# Shaping a nanobody against a Pseudomonas Cro/CI family regulator

We begin with a nanobody that rests its CDR2, CDR3 and part of its framework against a Cro/CI family transcriptional regulator from Pseudomonas.

The starting nanobody: EVQLVESGGGLVQAGGSLRLSCVASGIASSLDSVAWYRQPPGNERDWVATIGSSKTKYADSVKGRFTVSRDNAKNTLYLQMNSLEPEDTATYYCWDFWDNIWGQGTLVTVSS

The target: MRPEEILIPQYDVRGAMGHGQVPADYNEAIRNLVIREDVLREKGVTYTSPEALAMITGWGQSMEGTINDKDPVIVDRGVNEFIGEGVYVLTWHGLLYIKRVQQKDAEHFWLISDNPKNKDLEARIEDVTIHAKVLLVWNAKKV

Predicted complex (target, then binder):
């Protein structure tokens, strides 16, 4: 690996929540990513440290339009609290979500689904654990 | 390379207390998102508490009765369970979110 490159490891966050079972044919499109730091900079990506970067596989339909099911998603694990509106990886009442988060008031977040077919949810801040902030999504298109 | 081992489970009467331990082995620097779960007999795993970096958070069913703490020098998470109820009977697991590591679990049985 060259000095100007960053290794971004893949994590299987769905397996973590699924009690250790992962369907054998559910595979990531991209495993560990090696990328030049200046490519991230050109895309306007800032992060807490190169070691905090992680790649996960997006899931579900609630964030369609931003994150489609099975899209590769780059996140910053160094962001483990709310630092302003953005898309976050979080757990709420023991379930794993990727949601857009806004602060509603001193005690509540809005957990926003970017898919307009889904309802936004009100959550108490104390019930939400933030694991990471989403930095990039790679949408693949058939041409 | 990271392993989690829970201990401290056992049989206790309602109203009693237990302290569970979760010992991490390996290069365990990731306590940013660590959680306790439990699985009641014949049911799915339920979230209990998370010690993450932002603050310790608890499920409503255990709030005020359970306390999570950690000893970083020993790479150990603790779950102090007070005022135990029969509904707390379950296998208790600790979990490291990013490394996708579950412990083997420790059984807590609360008799009435």
């Amino acid at each position: 690996m060259r000095p100007e490159e960053i290794l971004i490891p893949q994590y299987d966050v769905r397996g973590a929540m699924g009690h250790g079972q992962v369907p054998a044919d559910y595979n990531e499109a991209i495993r560990n990513l090696v990328i030049r730091e200046d490519v991230l900079r050109e895309k306007g990506v800032t992060y807490t440290s190169p070691e905090a970067l992680a790649m996960i596989t997006g899931w579900g339909q609630s964030m369609e339009g931003t994150i489609n099911d099975k899209d590769p998603v780059i996140v910053d694990r160094g962001v483990n609290e709310f630092i302003g509106e953005g898309v976050y990886v979080l757990t709420w009442h023991g379930l794993l979500y990727i949601k857009r988060v806004q602060q509603k008031d001193a005690e509540h977040f809005w957990l926003i689904s970017d898919n307009p077919k889904n309802k936004d949810l009100e959550a108490r801040i104390e019930d939400v654990t933030i694991h990471a902030k989403v930095l990039l999504v790679w949408n693949a298109k058939k041409v | 390379e990271v392993q989690l081992v829970e201990s401290g489970g056992g049989l206790v009467q309602a109203g009693g207390s237990l302290r569970l331990s979760c010992v991490a082995s390996g290069i365990a620097s990731s306590l940013d998102s660590v959680a306790w779960y439990r699985q009641p007999p014949g049911n799915e795993r339920d979230w209990v508490a998370t010690i993450g970096s932002s603050k310790t958070k608890y499920a409503d069913s255990v709030k005020g009765r359970f306390t999570v703490s950690r000893d970083n020098a020993k790479n150990t998470l603790y779950l102090q369970m007070n005022s135990l109820e029969p509904e707390d009977t379950a296998t208790y697991y600790c979990w490291d979110f990013w490394d996708n590591i579950w412990g083997q679990g420790t059984l807590v049985t609360v008799s009435s």

Every verdict on binding comes from a predicted interface, so structures and outcomes alike are computed, not measured. Numbering runs sequentially along each chain, without an antibody scheme.

In CDR3, Phe97 and Trp98 lie against a patch around target Val13 and His131. From CDR2, Ser53 hydrogen-bonds to target Asn80 and Lys57 to the target's backbone, while framework Tyr37 bonds to the backbone of target Gly94. Each step builds on the best design so far, the current lead.

## F97Y

We first add a hydroxyl to Phe97, which touches target Val13, Val89, Leu96 and His131. This is predicted to impair binding, and Phe97 stays. The variant cannot be placed reliably, so we can only suspect that these mostly nonpolar surroundings resist a longer, more polar side chain.

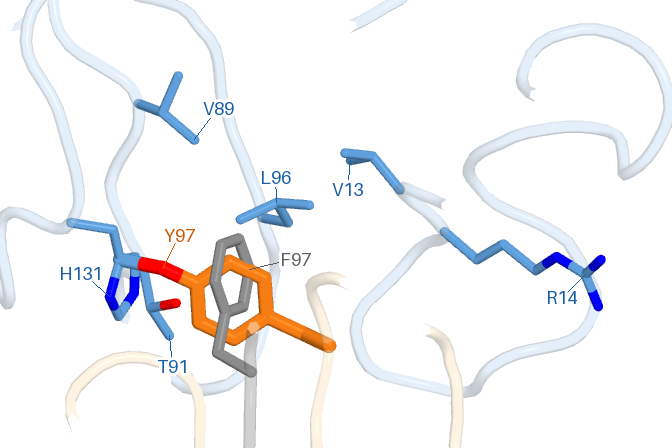
F97Y near target Val13, Leu96 and His131, with the old side chain gray, the new one orange and target residues blue. Here and below, any dashes link polar atoms that lie close in one sampled model; the description keeps to bonds found in a majority of the models.

## D99L

Asp99 in CDR3 has no lasting partner on the target. Leucine here is computed to be favorable and enters the current lead. It settles against target Tyr11, probably adding hydrophobic contact where the charge offered little.

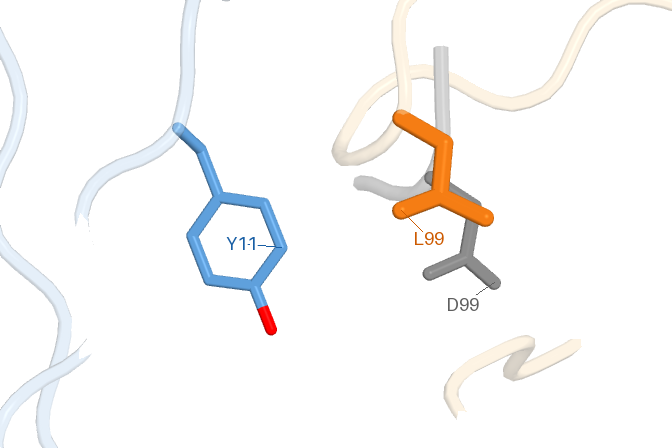
D99L beside target Tyr11.

## W95I

Trp95 in CDR3 touches target Ala16 and Met17 and bonds to the Ala16 backbone. With isoleucine, the prediction is essentially unchanged, so we keep tryptophan. Ile95 loses those contacts while binder Tyr37 gains packing against target Gly94; either they matter little or the gain compensates.

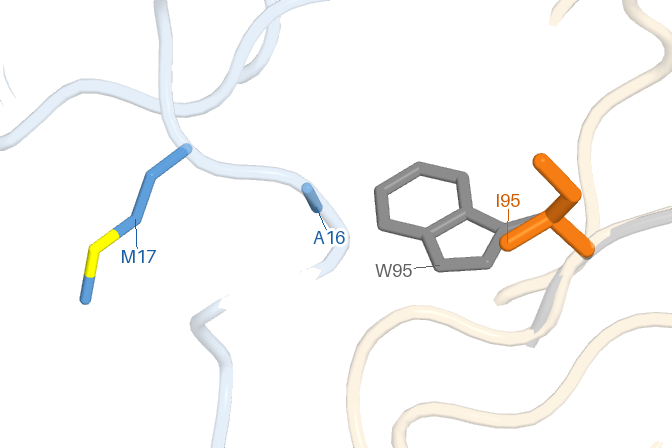
W95I with target Ala16 and Met17.

## K57N

Over in CDR2, Lys57 bonds to the backbone of target Ile125 and Val128 and leans on Glu126. Asparagine is predicted to boost binding, and we carry it forward. The nanobody shifts, Asn57 bonds to target Thr129 and the Glu126 backbone, and binder Lys55 takes over the old backbone bonds. That handover seems to outweigh losses elsewhere, including binder Lys63's salt bridge to target Glu126.

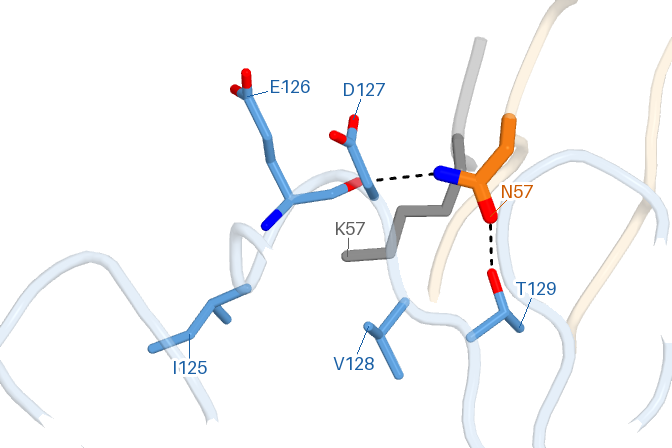
K57N along target Ile125 through Thr129.

## N100Q

Now we lengthen Asn100, a CDR3 residue resting on target Asp12. Glutamine comes out behind in the prediction and is dropped. It reaches target Val13 and Ala16 instead, while binder Trp98 loses target Ile56. The extra length may unsettle the loop, despite contacts gained elsewhere.

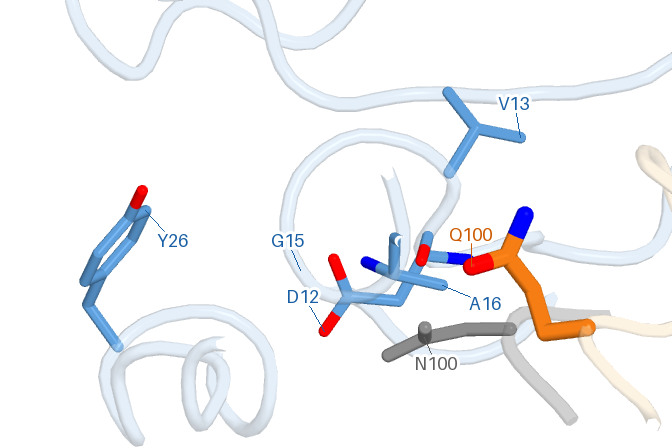
N100Q near target Asp12, Val13 and Ala16.

## D32Y

Asp32 in CDR1 only grazes target His131. Tyrosine is computed to be unfavorable, so aspartate remains. The ring finds target Asn80, but the nanobody moves, and its Tyr37 and Trp47 lose contacts with the target's His93–Gly94 loop. That framework loss is the likely cost.

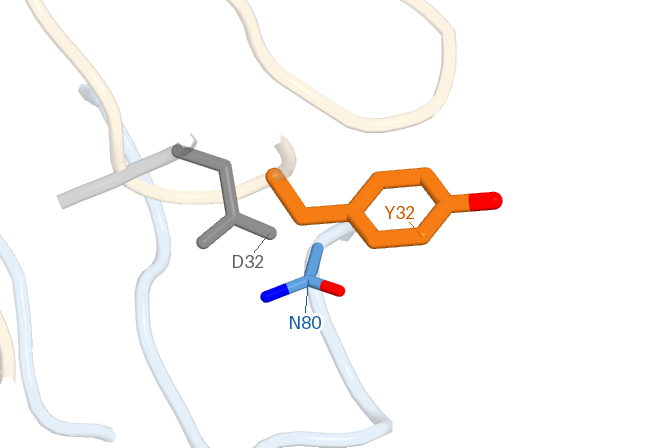
D32Y beside target Asn80.

## I101L

Ile101 in CDR3 makes no persistent contact. Swapping it for leucine leaves predicted binding about level, and the current lead stands. Leu101 doesn't engage the target either, which presumably explains the indifference.

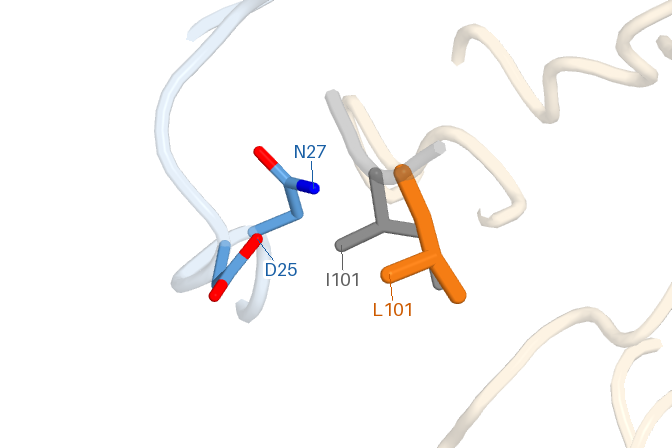
I101L with target Asp25 and Asn27.

## T50V

Thr50 in CDR2 sits against target Thr91, and valine replaces its hydroxyl with a methyl. The prediction is a near tie, so we retain threonine. Valine keeps the same contact, suggesting that the branched shape matters more than the hydroxyl.

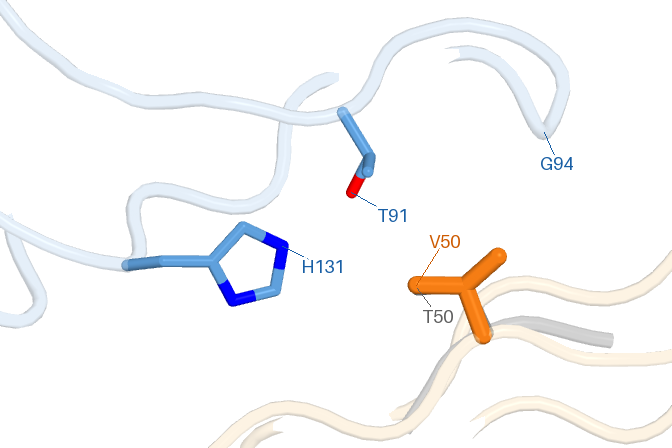
T50V near target Thr91, Gly94 and His131.

## T50S+G52Y+F97V+L99R

These substitutions span CDR2 and CDR3. Thr50 touches target Thr91, Gly52 skims target Thr129 and His131, Phe97 meets target Leu96 and His131, and Leu99 covers target Tyr11. Together they are predicted to diminish binding sharply, and none is kept.

The nanobody repositions, with Tyr52 against target Thr129 and His131 and Arg99 still on target Tyr11. Ser50 disengages and Val97 makes only glancing contact. Lost packing is a plausible cause, but we can't single out a substitution.

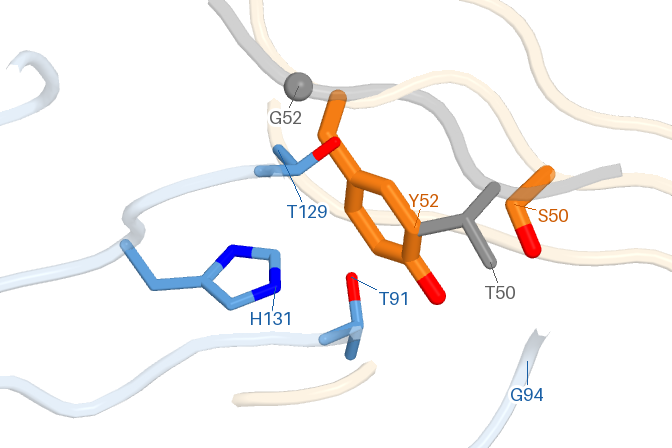
G52Y and T50S near target Thr91, Thr129 and His131.

## T50A

We return to Thr50, against target Thr91, and try alanine. It comes out far behind in the prediction, so threonine stays. Ala50 merely brushes target Thr129, and binder Tyr37 loses its bond to target Gly94. Since valine is tolerated, this position probably needs enough bulk to support the neighboring contacts.

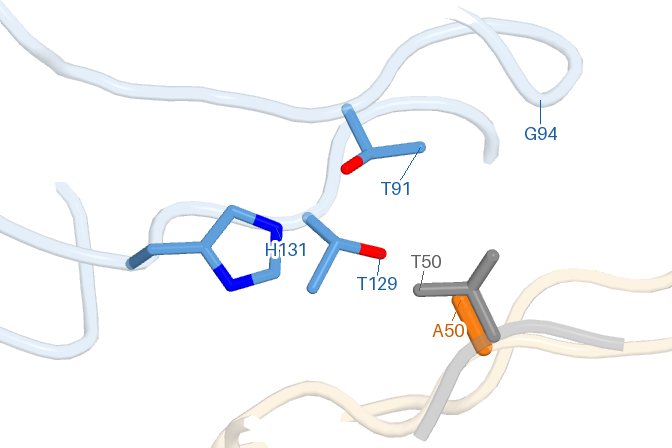
T50A with target Thr91, Gly94 and Thr129.

## F97L

Phe97 currently lies against target Leu96 and His131. Leucine is predicted to improve binding and joins the current lead. It touches target Val13 and His131, while binder Ser33 gains packing and a hydrogen bond with that histidine. Recalling tyrosine, we can infer that a somewhat smaller nonpolar side chain fits this patch better.

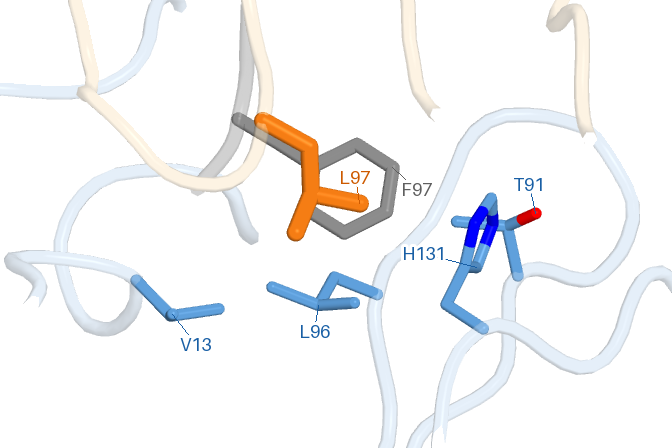
F97L among target Val13, Leu96 and His131.

## W98M

Next door, Trp98 contacts target Tyr11, Val13, Ile56, Val75, Arg77, His131 and Ala132. Methionine is computed to be strongly unfavorable, and we keep tryptophan. Met98 holds only target Arg77 and His131, and binder Leu97 loses target Val13. A slim, flexible chain apparently cannot fill the space of the broad indole ring.

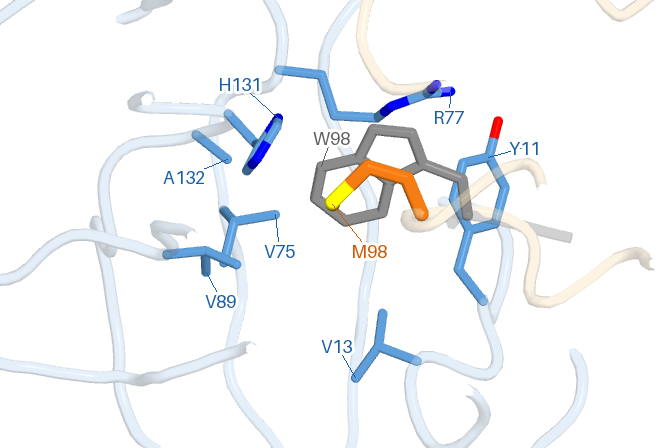
W98M among target Tyr11, Val13, Val75, Arg77 and His131.

## L31F

Leu31 in CDR1 has no regular contact with the target. Phenylalanine makes little difference to the prediction and is not adopted at this step. The ring finds no partner either, and binder Asn100 slips off target Asp12 at no evident cost.

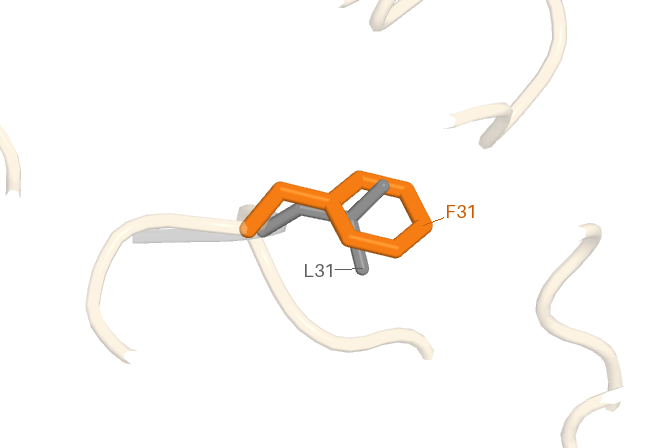
L31F, with no target residue close enough to draw.

## A28D+L31F+S53V+S54V

In CDR1, Ala28 and Leu31 don't engage the target. In CDR2, Ser53 touches and hydrogen-bonds to target Asn80, which Ser54 just reaches. The combination comes out ahead in the prediction and becomes the current lead.

Both valines now press against target Asn80, without the hydrogen bond, while Asp28 and Phe31 remain unengaged. Better packing is a reasonable guess, particularly as L31F alone changes little, but the credit belongs to the group.

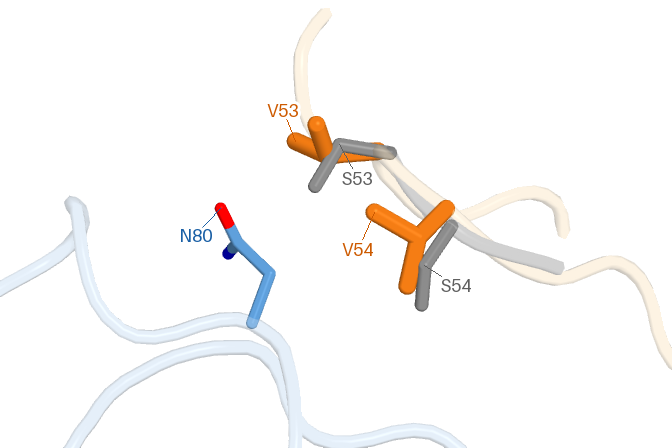
S53V and S54V beside target Asn80.

## D32E+S33R+A35Y+L99Y

In CDR1, Asp32 now forms a salt bridge with target Arg77, Ser33 bonds to target His131, and Ala35 has no partner. Leu99 still lies on target Tyr11. Changing them together is predicted to impair binding severely, so the current lead holds.

In a shifted complex, Glu32 loses the salt bridge, Arg33 bonds to target Asn80 and the Arg77 backbone, Tyr35 takes over target His131, and Tyr99 keeps target Tyr11. Every replacement is larger, so their combined bulk may push the nanobody out of position.

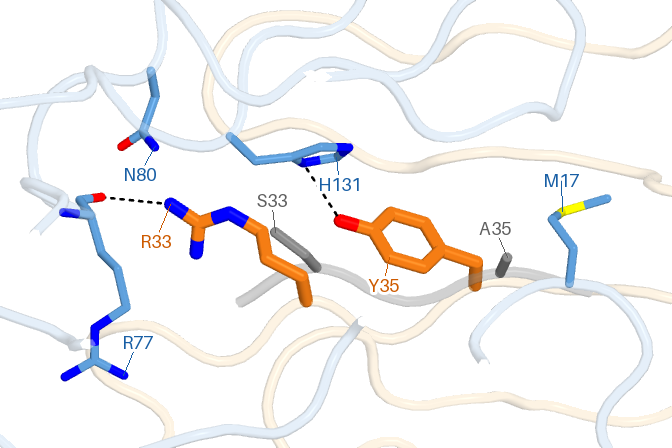
S33R and A35Y near target Arg77, Asn80 and His131.

## T50N+G52N+V54T+N57E

This set lies within CDR2. Thr50 and Gly52 lightly touch the target's strands around His131, Val54 meets target Asn80, and Asn57 contacts target Asp127 and Thr129. The result is computed to be highly unfavorable and is discarded.

Asn50 makes only faint contact, yet Asn52, Thr54 and Glu57 all gain hydrogen bonds to the target's backbone. Glu57 also brings its negative charge near target Asp127. That repulsion, with the cost of stripping water from polar groups, may outweigh the new bonds.

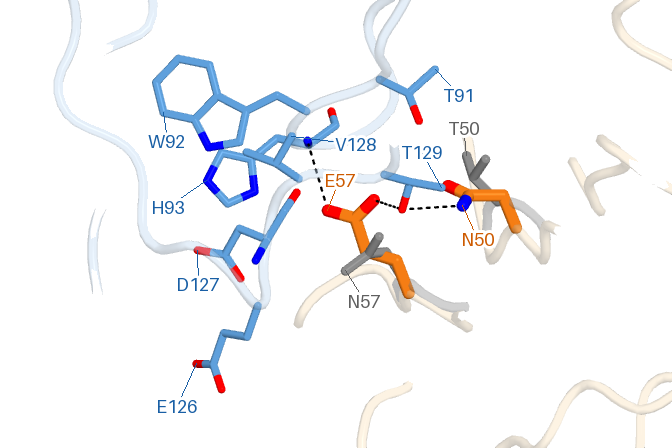
N57E and T50N near target Thr91, His93, Asp127 and Thr129.

## D32S+K55G+N57T+N100R

Here Asp32 pairs with target Arg77, Lys55 bonds to the backbone of target Ile125 and Val128, Asn57 to target Thr129, and Asn100 to the backbone of target Asp12. The substitutions are predicted to diminish binding greatly, and we take none. No dependable placement emerges, so there are no new contacts to interpret. Disturbing so many polar anchors at once is a possible reason.

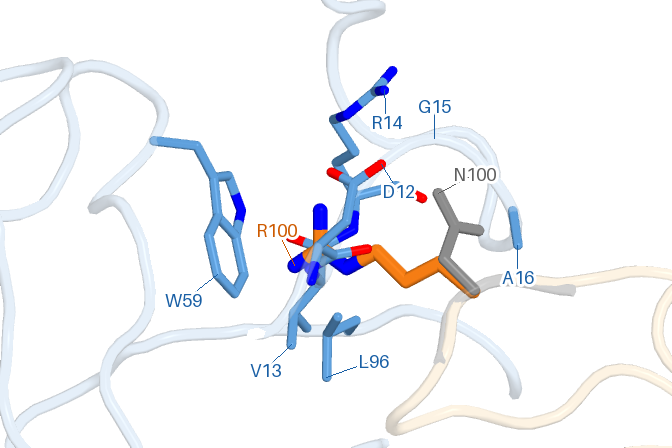
N100R near target Asp12, Arg14 and Ala16, with the variant laid onto the earlier design's pose.

## What this target wants from a binder

Our best design carries A28D+L31F+S53V+S54V+K57N+F97L+D99L. It comes out far ahead of the start in the prediction, with moderate confidence in the modelled interface.

Its sequence: EVQLVESGGGLVQAGGSLRLSCVASGIDSSFDSVAWYRQPPGNERDWVATIGVVKTNYADSVKGRFTVSRDNAKNTLYLQMNSLEPEDTATYYCWDLWLNIWGQGTLVTVSS

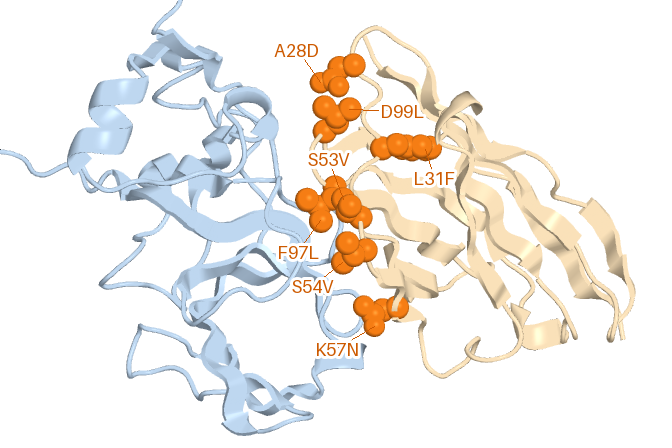
The whole final complex, with the target pale blue, the binder pale orange and side chains that differ from the start as orange spheres.

The predictions favor a hydrophobic center in CDR3: a broad tryptophan at 98, leucine at 97 against target Val13, Leu96 and His131, and leucine at 99 on target Tyr11. In CDR2 they favor threonine or valine at 50, and a neutral asparagine at 57, with Lys55 holding the target's backbone. Valines at 53 and 54 appear to suit target Asn80, though that evidence comes from a combined step.

Around this center, the predictions favor preserving binder Asp32, Ser33, Tyr37 and Asn100, which meet target Arg77, His131, Gly94 and Asp12, respectively. They argue against alanine at 50, methionine at 98, tyrosine at 32 or 97, and glutamine at 100. More tentatively, they discourage crowding binder positions 32, 33 and 35 or placing negative charge beside target Asp127.